Biochemist: The target is a nuclear transport factor 2 family protein from Bacillaceae.

Target sequence: MKVSNVSNLVRQYFTAYETKNKKTLDVLLSENFQFNSPVDDHINKKAYLQRCWPSSKHIQAYDIQNLLADGNEAVIRYECWLKSGTSYRNMEYFKIVGDKIEEIDVYFGYDLRKEFFSSAEGGNDG

Starting binder: SKREKEIKELGEFWAQRVAQAQKNLPPEDFEAIMKQFEKAAKKEGLEELFEEAKKDLKGMEKFLEELFKKVPNFEDYLIIVLTR

A model of the two together, with the target as the first chain:
């Protein structure tokens, strides 16, 4: 698999989230898709679309910092901006099989002990 | 009503996400999240509902429904800590 194809699939995945295009996302994900995160470990495509996809309505944009592809794998570092103006940063691993995304592993990049409502200016500590 | 149905669906969705996090996160991490829930509950006068939320899924659904009515942007926190 060409490196440019892997990078393009990863970018299309995040564009589907930005544009709220569930149909495109469904096409991008393999029928054998597995999603892993600290909260949702080893879930399949159906569970992923039910449990994870609904949060897409809150996403304004992804600011891709790095996208590094090698063979059929990629790692991405990004900042996600919510419609509220709050942002967070994550890293994710992608495995591509054929022209479909076969696996995503998400690594949370935030401090769970941070006070969400501690900031007086702007209302939230996001 | 449409708004009431939306809030109920959000409560059900996020309560399931909280239950999944309790199962899979290290206990200290889950406790940190629950500390933020408790702070929001105290600020909004929902302490009794939060005590019920700690007991079972239905309690969490009801707590989150009321919290979303009072603090609509609390869902941002949940997005950051519980899903993608």
């Amino acid at each position: 698999m060409k490196v440019s194809n892997v990078s393009n699939l990863v970018r299309q995945y995040f564009t589907a989230y930005e544009t709220k295009n569930k149909k495109t996302l469904d096409v991008l994900l393999s029928e054998n898709f597995q999603f892993n995160s600290p909260v949702d470990d080893h879930i399949n495509k159906k569970a992923y679309l039910q449990r994870c996809w609904p949060s897409s309505k809150h996403i304004q944009a992804y600011d891709i910092q790095n996208l590094l592809a090698d063979g059929n794998e990629a790692v991405i570092r990004y900042e996600c901006w919510l419609k509220s103006g709050t942002s967070y940063r994550n890293m994710e691993y992608f495995k591509i099989v054929g022209d479909k995304i076969e696996e995503i592993d998400v690594y949370f990049g935030y401090d769970l002990r941070k006070e969400f409502f501690s900031s007086a200016e702007g209302g939230n500590d996001g | 009503s449409k708004r009431e149905k939306e809030i109920k669906e959000l409560g059900e969705f996020w309560a399931q996400r909280v239950a999944q996090a309790q199962k899979n996160l290290p206990p200290e991490d889950f406790e940190a999240i629950m500390k933020q829930f408790e702070k929001a509950a105290k600020k909004e006068g929902l302490e009794e509902l939060f005590e019920e939320a700690k007991k079972d899924l239905k309690g969490m659904e009801k707590f989150l429904e009321e919290l979303f009515k009072k603090v609509p942007n609390f869902e941002d926190y949940l997005i950051i800590v519980l899903t993608r």

Structural biologist: All the structures and binding outcomes here are computed predictions, not measurements.

Biochemist: What is your best estimate: does Asp76Asn in the binder strengthen, weaken or preserve binding?

Structural biologist: Weakens, by this estimate, so the starting design remains our baseline. Asn76, in helix 5, keeps the hydrogen bond to target Ser84 but stops packing against target Leu82. Binder Gln20 and Ala21 also lose touch with target Val39.

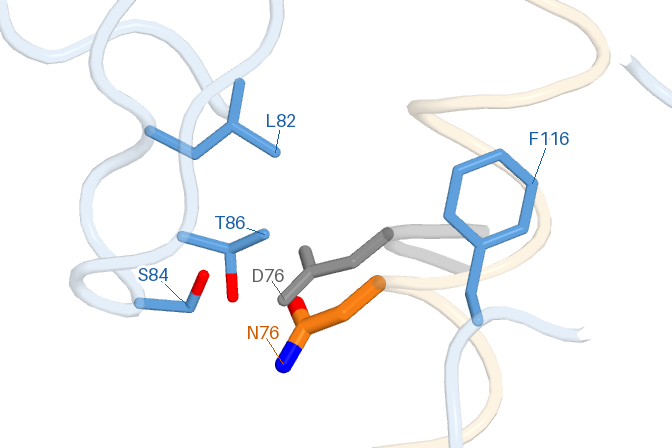
Asp76Asn near target Leu82 and Ser84, with the old side chain gray, the new one orange and target residues blue. These views use one predicted model apiece and draw its polar contacts as dashes; the description keeps to bonds found in a majority of the models.

Biochemist: Would Lys39Asn with Tyr77Met hurt the binder's grip?

Structural biologist: Yes, predicted binding weakens. Met77 meets target Phe116 as the tyrosine does, but the shorter, neutral Asn39 gives up a salt bridge to target Glu115. That is a plausible cost, though either mutation could be responsible.

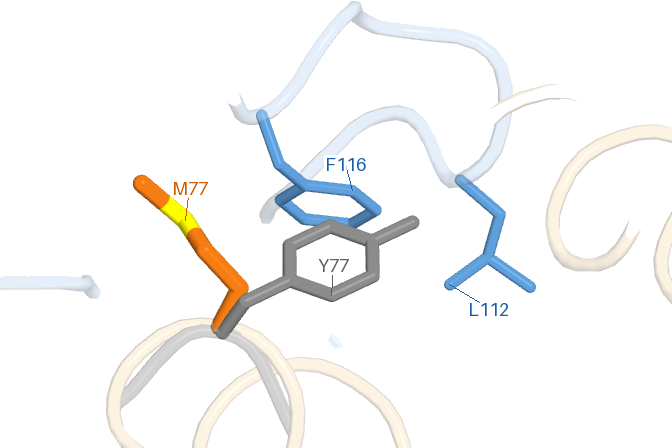
Tyr77Met beside target Leu112 and Phe116.

Biochemist: True or false: Ala21Ile with Asp76Ser strengthens binding.

Structural biologist: False; predicted binding gets far weaker, and the mutant cannot be placed reliably on the target. In the baseline, Ala21 rests against target Val39, and Asp76 meets target Leu82 and Ser84. Isoleucine might crowd the first site, or serine fall short of the second.

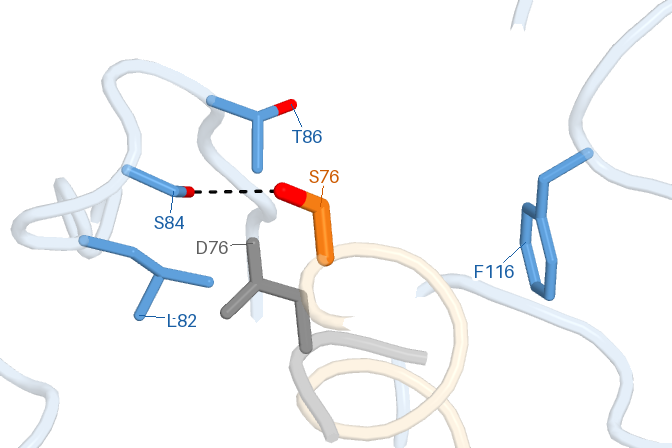
Asp76Ser beside target Leu82 and Ser84.

Biochemist: Is binding preserved in the Thr83Leu mutant?

Structural biologist: Yes, essentially preserved in the prediction. Thr83 only grazes the target, whereas leucine packs against target Ser55. Losses elsewhere, including binder Phe13's contact with target Arg51, may offset that gain. The baseline keeps threonine.

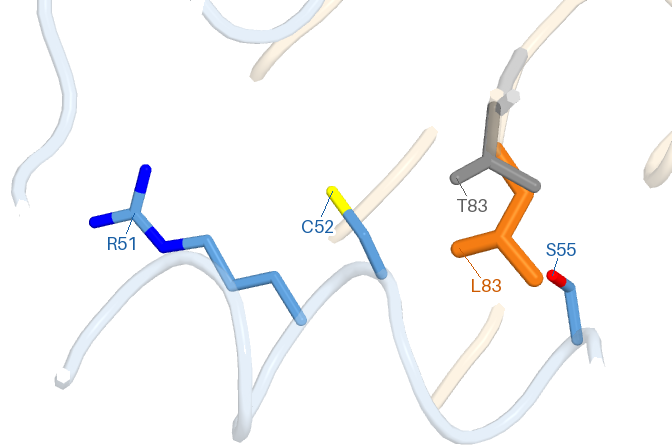
Thr83Leu near target Arg51, Cys52 and Ser55.

Biochemist: With Asn24Tyr and Ile80Leu, does the binder hold on as well as before?

Structural biologist: No, it is predicted to hold on less well, and its placement is uncertain. Baseline Asn24 hydrogen-bonds to the backbone of target Val39, while Ile80 nestles among target Tyr88, Tyr110 and Phe116. A bulky ring or altered branching could disturb these fits, but I cannot separate the effects.

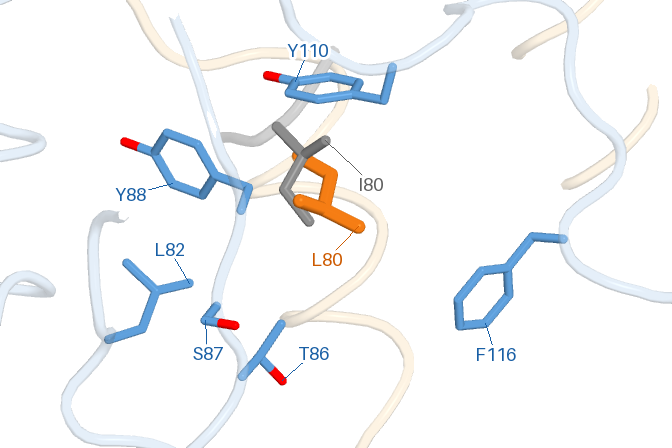
Ile80Leu among target Tyr88, Tyr110 and Phe116.

Biochemist: Is Asp29Asn expected to enhance or reduce affinity?

Structural biologist: It is expected to enhance it, and this mutant becomes the baseline. Either side chain lies against target Leu112 from helix 2, so the contacts don't explain the gain. Perhaps a neutral amide is easier to hold beside a hydrophobic residue than a charged carboxylate.

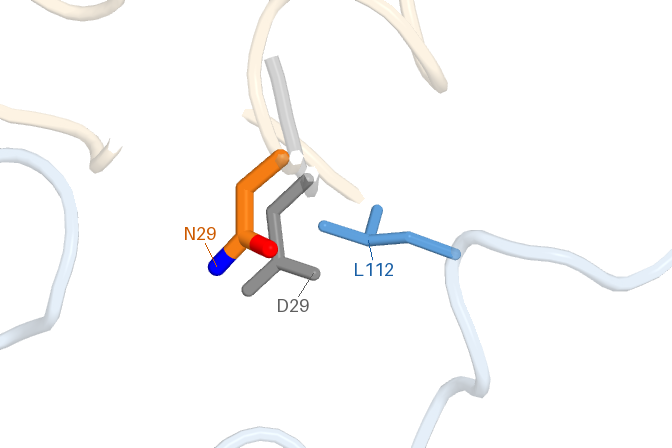
Asp29Asn beside target Leu112.

Biochemist: What is your estimate for Ala40Leu with Arg84Gln: stronger, weaker or unchanged binding?

Structural biologist: Stronger, by this estimate, and both mutations join the baseline. Ala40 has no consistent partner, whereas leucine reaches target Phe117, as binder Val71 now does too. At the binder's tip, Arg84's salt bridge to target Glu92 and contacts with target Tyr13, Tyr17 and Phe35 disappear. Gln84 instead hydrogen-bonds to target Asn90 and lies against target Tyr88 and Phe108. The benefit could come from covering a hydrophobic ring, resettling the tip, or both.

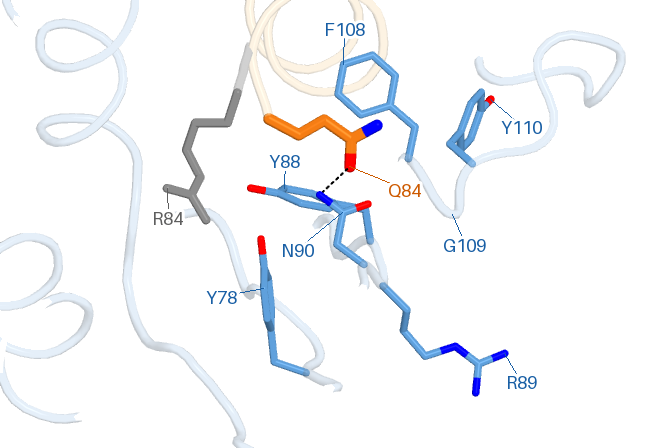
Arg84Gln near target Tyr88, Asn90 and Phe108.

Biochemist: Would Leu82Ile in the binder hurt its grip?

Structural biologist: No, the predicted grip improves, so the baseline takes this mutation too. Leucine only brushes target Val39, Asp40 and Phe108, while isoleucine settles against that valine. Branching nearer the backbone may suit the space better. Binder Arg17 also gains packing against target Arg51.

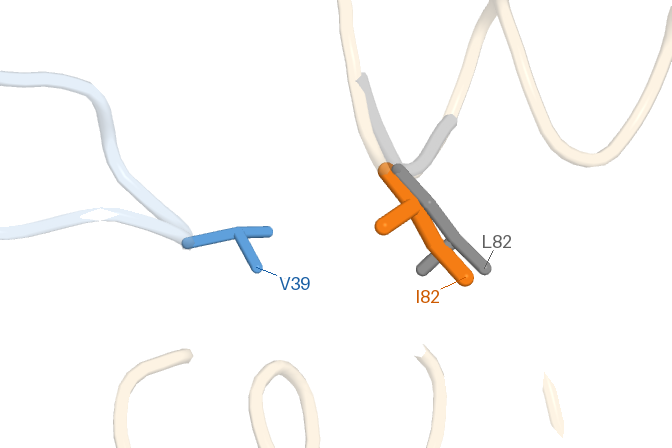
Leu82Ile beside target Val39.

Biochemist: True or false: Tyr77Phe strengthens binding.

Structural biologist: False; computed binding is essentially unchanged. Either ring contacts target Phe116 and Phe117, suggesting that the hydroxyl adds little. Tyrosine stays in the baseline.

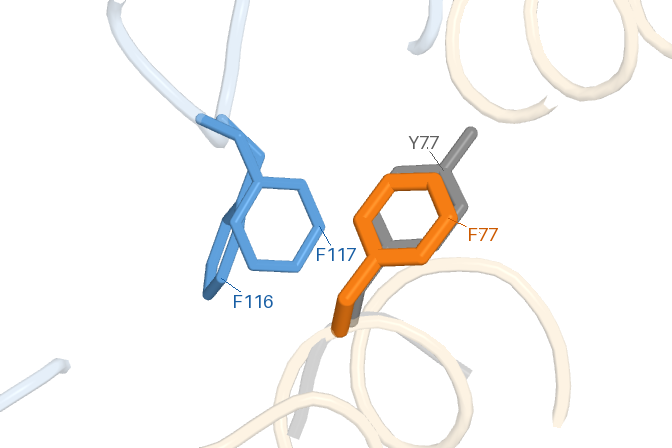
Tyr77Phe beside target Phe116 and Phe117.

Biochemist: Is binding preserved in the Phe13Tyr mutant?

Structural biologist: No, it is predicted to fall. This helix 1 ring still lies against target Arg51 and Pro54, and tyrosine adds a hydrogen bond to that arginine's backbone. The contacts don't explain the loss, though the new bond may not repay the cost of taking a hydroxyl out of water.

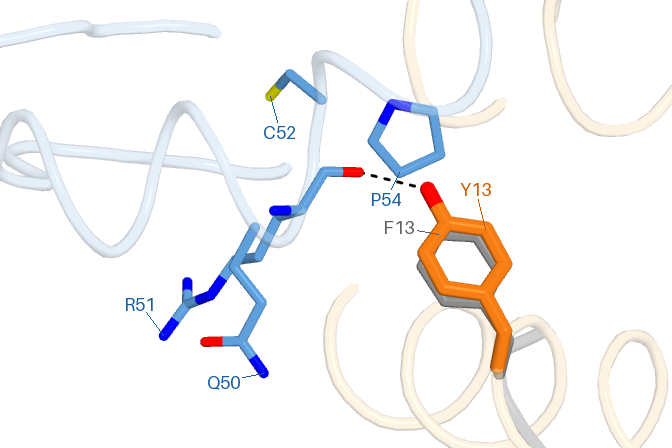
Phe13Tyr near target Arg51 and Pro54.

Biochemist: Does the Val81Ala mutant hold on as well as the baseline?

Structural biologist: No, its modelled hold is far weaker. Valine packs against target Tyr110 and Leu112. Alanine instead touches target Phe116 and makes a backbone hydrogen bond to target Tyr110, while binder Val71, Tyr77 and Ile80 each lose packing against an aromatic partner. Valine's bulk seems to help seat this whole hydrophobic patch.

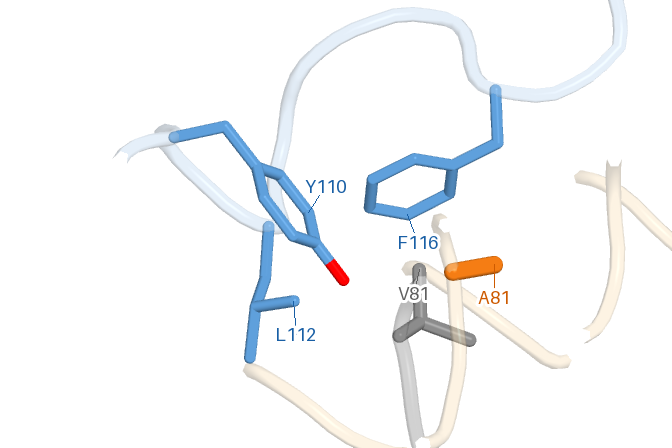
Val81Ala among target Tyr110, Leu112 and Phe116.

Biochemist: Is Phe13Ala with Arg17Gln expected to enhance or reduce affinity?

Structural biologist: It is expected to reduce it sharply, and no dependable bound arrangement emerges. Alanine lacks the ring that covers target Arg51 and Pro54, and glutamine lacks the charge for the salt bridge to target Asp40. Either loss could unseat helix 1.

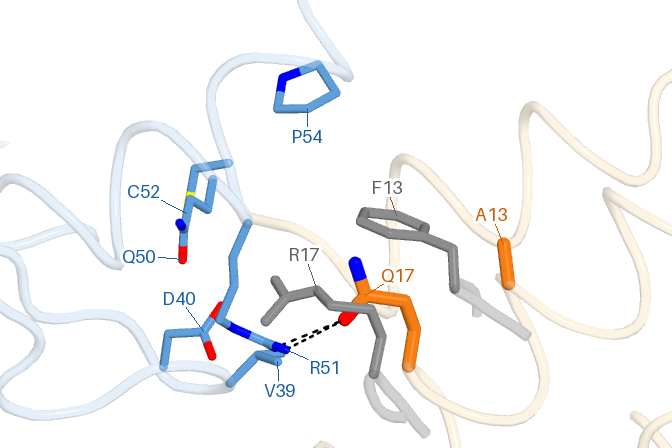
Phe13Ala and Arg17Gln near target Asp40, Arg51 and Pro54.

Biochemist: Would you estimate that Arg17Lys strengthens, weakens or preserves binding?

Structural biologist: Weakens greatly, by this estimate. Lysine keeps the salt bridge to target Asp40, but trades packing against target Arg51 for a hydrogen bond to its backbone. Binder Thr83 also loses its contact with target Cys52. These shifts hardly explain so large a drop, but I infer that arginine's reach or flat guanidinium group matters beyond its charge.

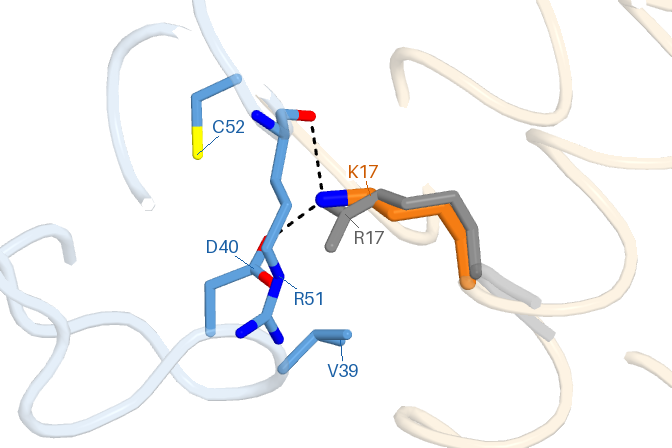
Arg17Lys near target Asp40, Arg51 and Cys52.

Biochemist: Would Glu75Arg with Ile79Phe hurt the grip?

Structural biologist: Yes, it is predicted to weaken it severely. Arg75 keeps glutamate's hydrogen bonding and packing with target His58. Ile79 meets target Ser55 and His58, whereas phenylalanine leaves the histidine and adds target Ile59, Leu82 and Tyr88. The ring may be too bulky despite its wider reach, or the charge reversal may be costly.

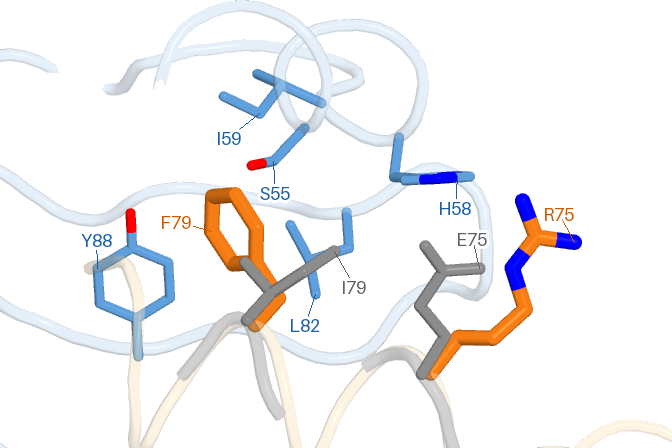
Glu75Arg and Ile79Phe near target Ser55, His58, Ile59, Leu82 and Tyr88.

Biochemist: True or false: combining Phe13Tyr and Tyr77Phe strengthens binding.

Structural biologist: False; computed binding gets weaker. Binder Tyr13 again hydrogen-bonds to the backbone of target Arg51, but now packs only against target Pro54. Phe77 retains its contacts with target Phe116 and Phe117. The single mutants point to Phe13Tyr as the likely cause.

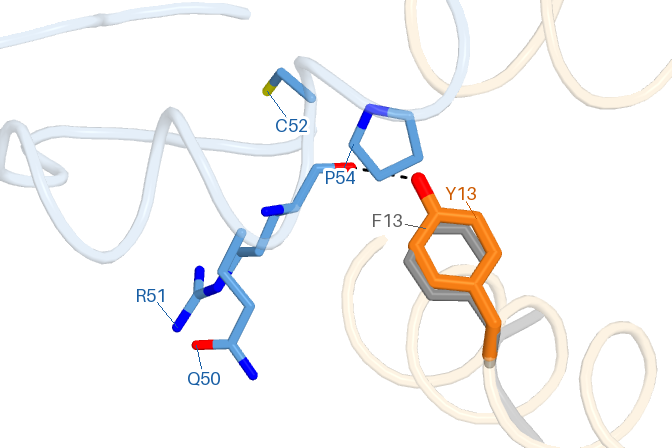
Phe13Tyr beside target Gln50, Arg51, Cys52 and Pro54.

Biochemist: Is binding preserved in the Ala21Phe mutant?

Structural biologist: No, it is predicted to fall steeply, and the binder finds no convincing position. Alanine's methyl group sits against target Val39, where a ring probably has no room. That fits the earlier mutant containing Ala21Ile, although it also carries Asp76Ser.

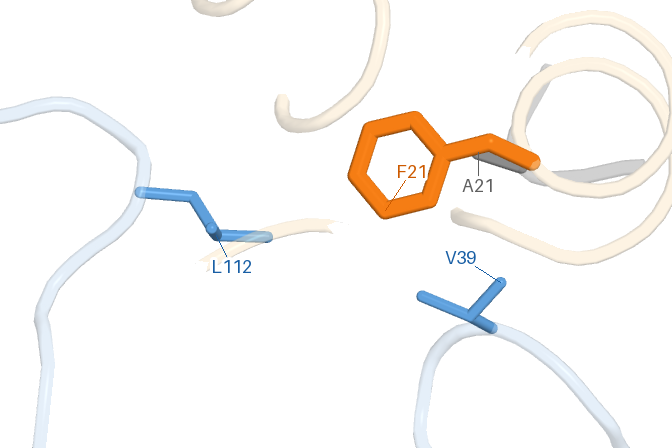
Ala21Phe near target Val39 and Leu112.

Biochemist: Which design comes out best overall?

Structural biologist: The one carrying Asp29Asn, Ala40Leu, Leu82Ile and Arg84Gln. Its predicted binding is far better than the starting design's, and its interface is modelled with confidence.

Final binder: SKREKEIKELGEFWAQRVAQAQKNLPPENFEAIMKQFEKLAKKEGLEELFEEAKKDLKGMEKFLEELFKKVPNFEDYLIIVITQ

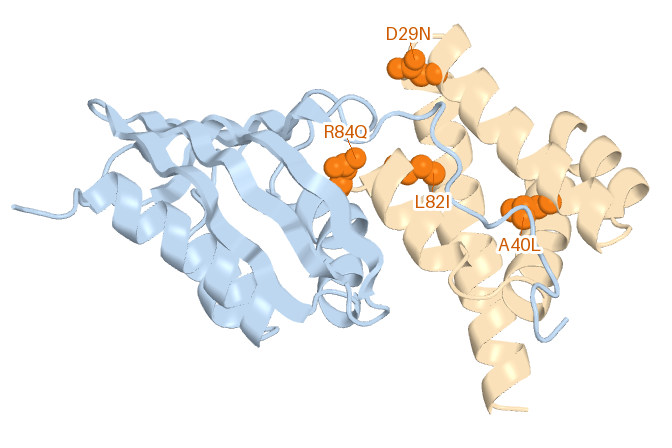
The final complex, with the target pale blue, the binder pale orange and the side chains changed from the start as orange spheres.

Biochemist: What does this target want from a binder?

Structural biologist: The predictions favor well-fitted hydrophobic side chains over target Tyr110, Leu112, Phe116 and Phe117. The binder supplies Ile80, Val81 and either tyrosine or phenylalanine at 77, with neutral Asn29 alongside. Leu40 extends that patch and Gln84 bonds to target Asn90, though their benefit is seen only as a pair. Around target Val39, the preference is for a small Ala21 and a beta-branched Ile82.

They also favor binder Phe13 against target Arg51 and Pro54, Arg17 facing target Asp40, and Asp76 beside target Ser84. Binder Asn24, Lys39, Glu75, Ile79 and Ile80 look worth keeping, on the less certain evidence of double mutants.

They argue against enlarging binder position 21, shrinking 81, adding a hydroxyl at 13, neutralizing 76 or substituting lysine at 17. On this surface, an extra contact or a conserved charge seems to count for less than a side chain of suitable shape.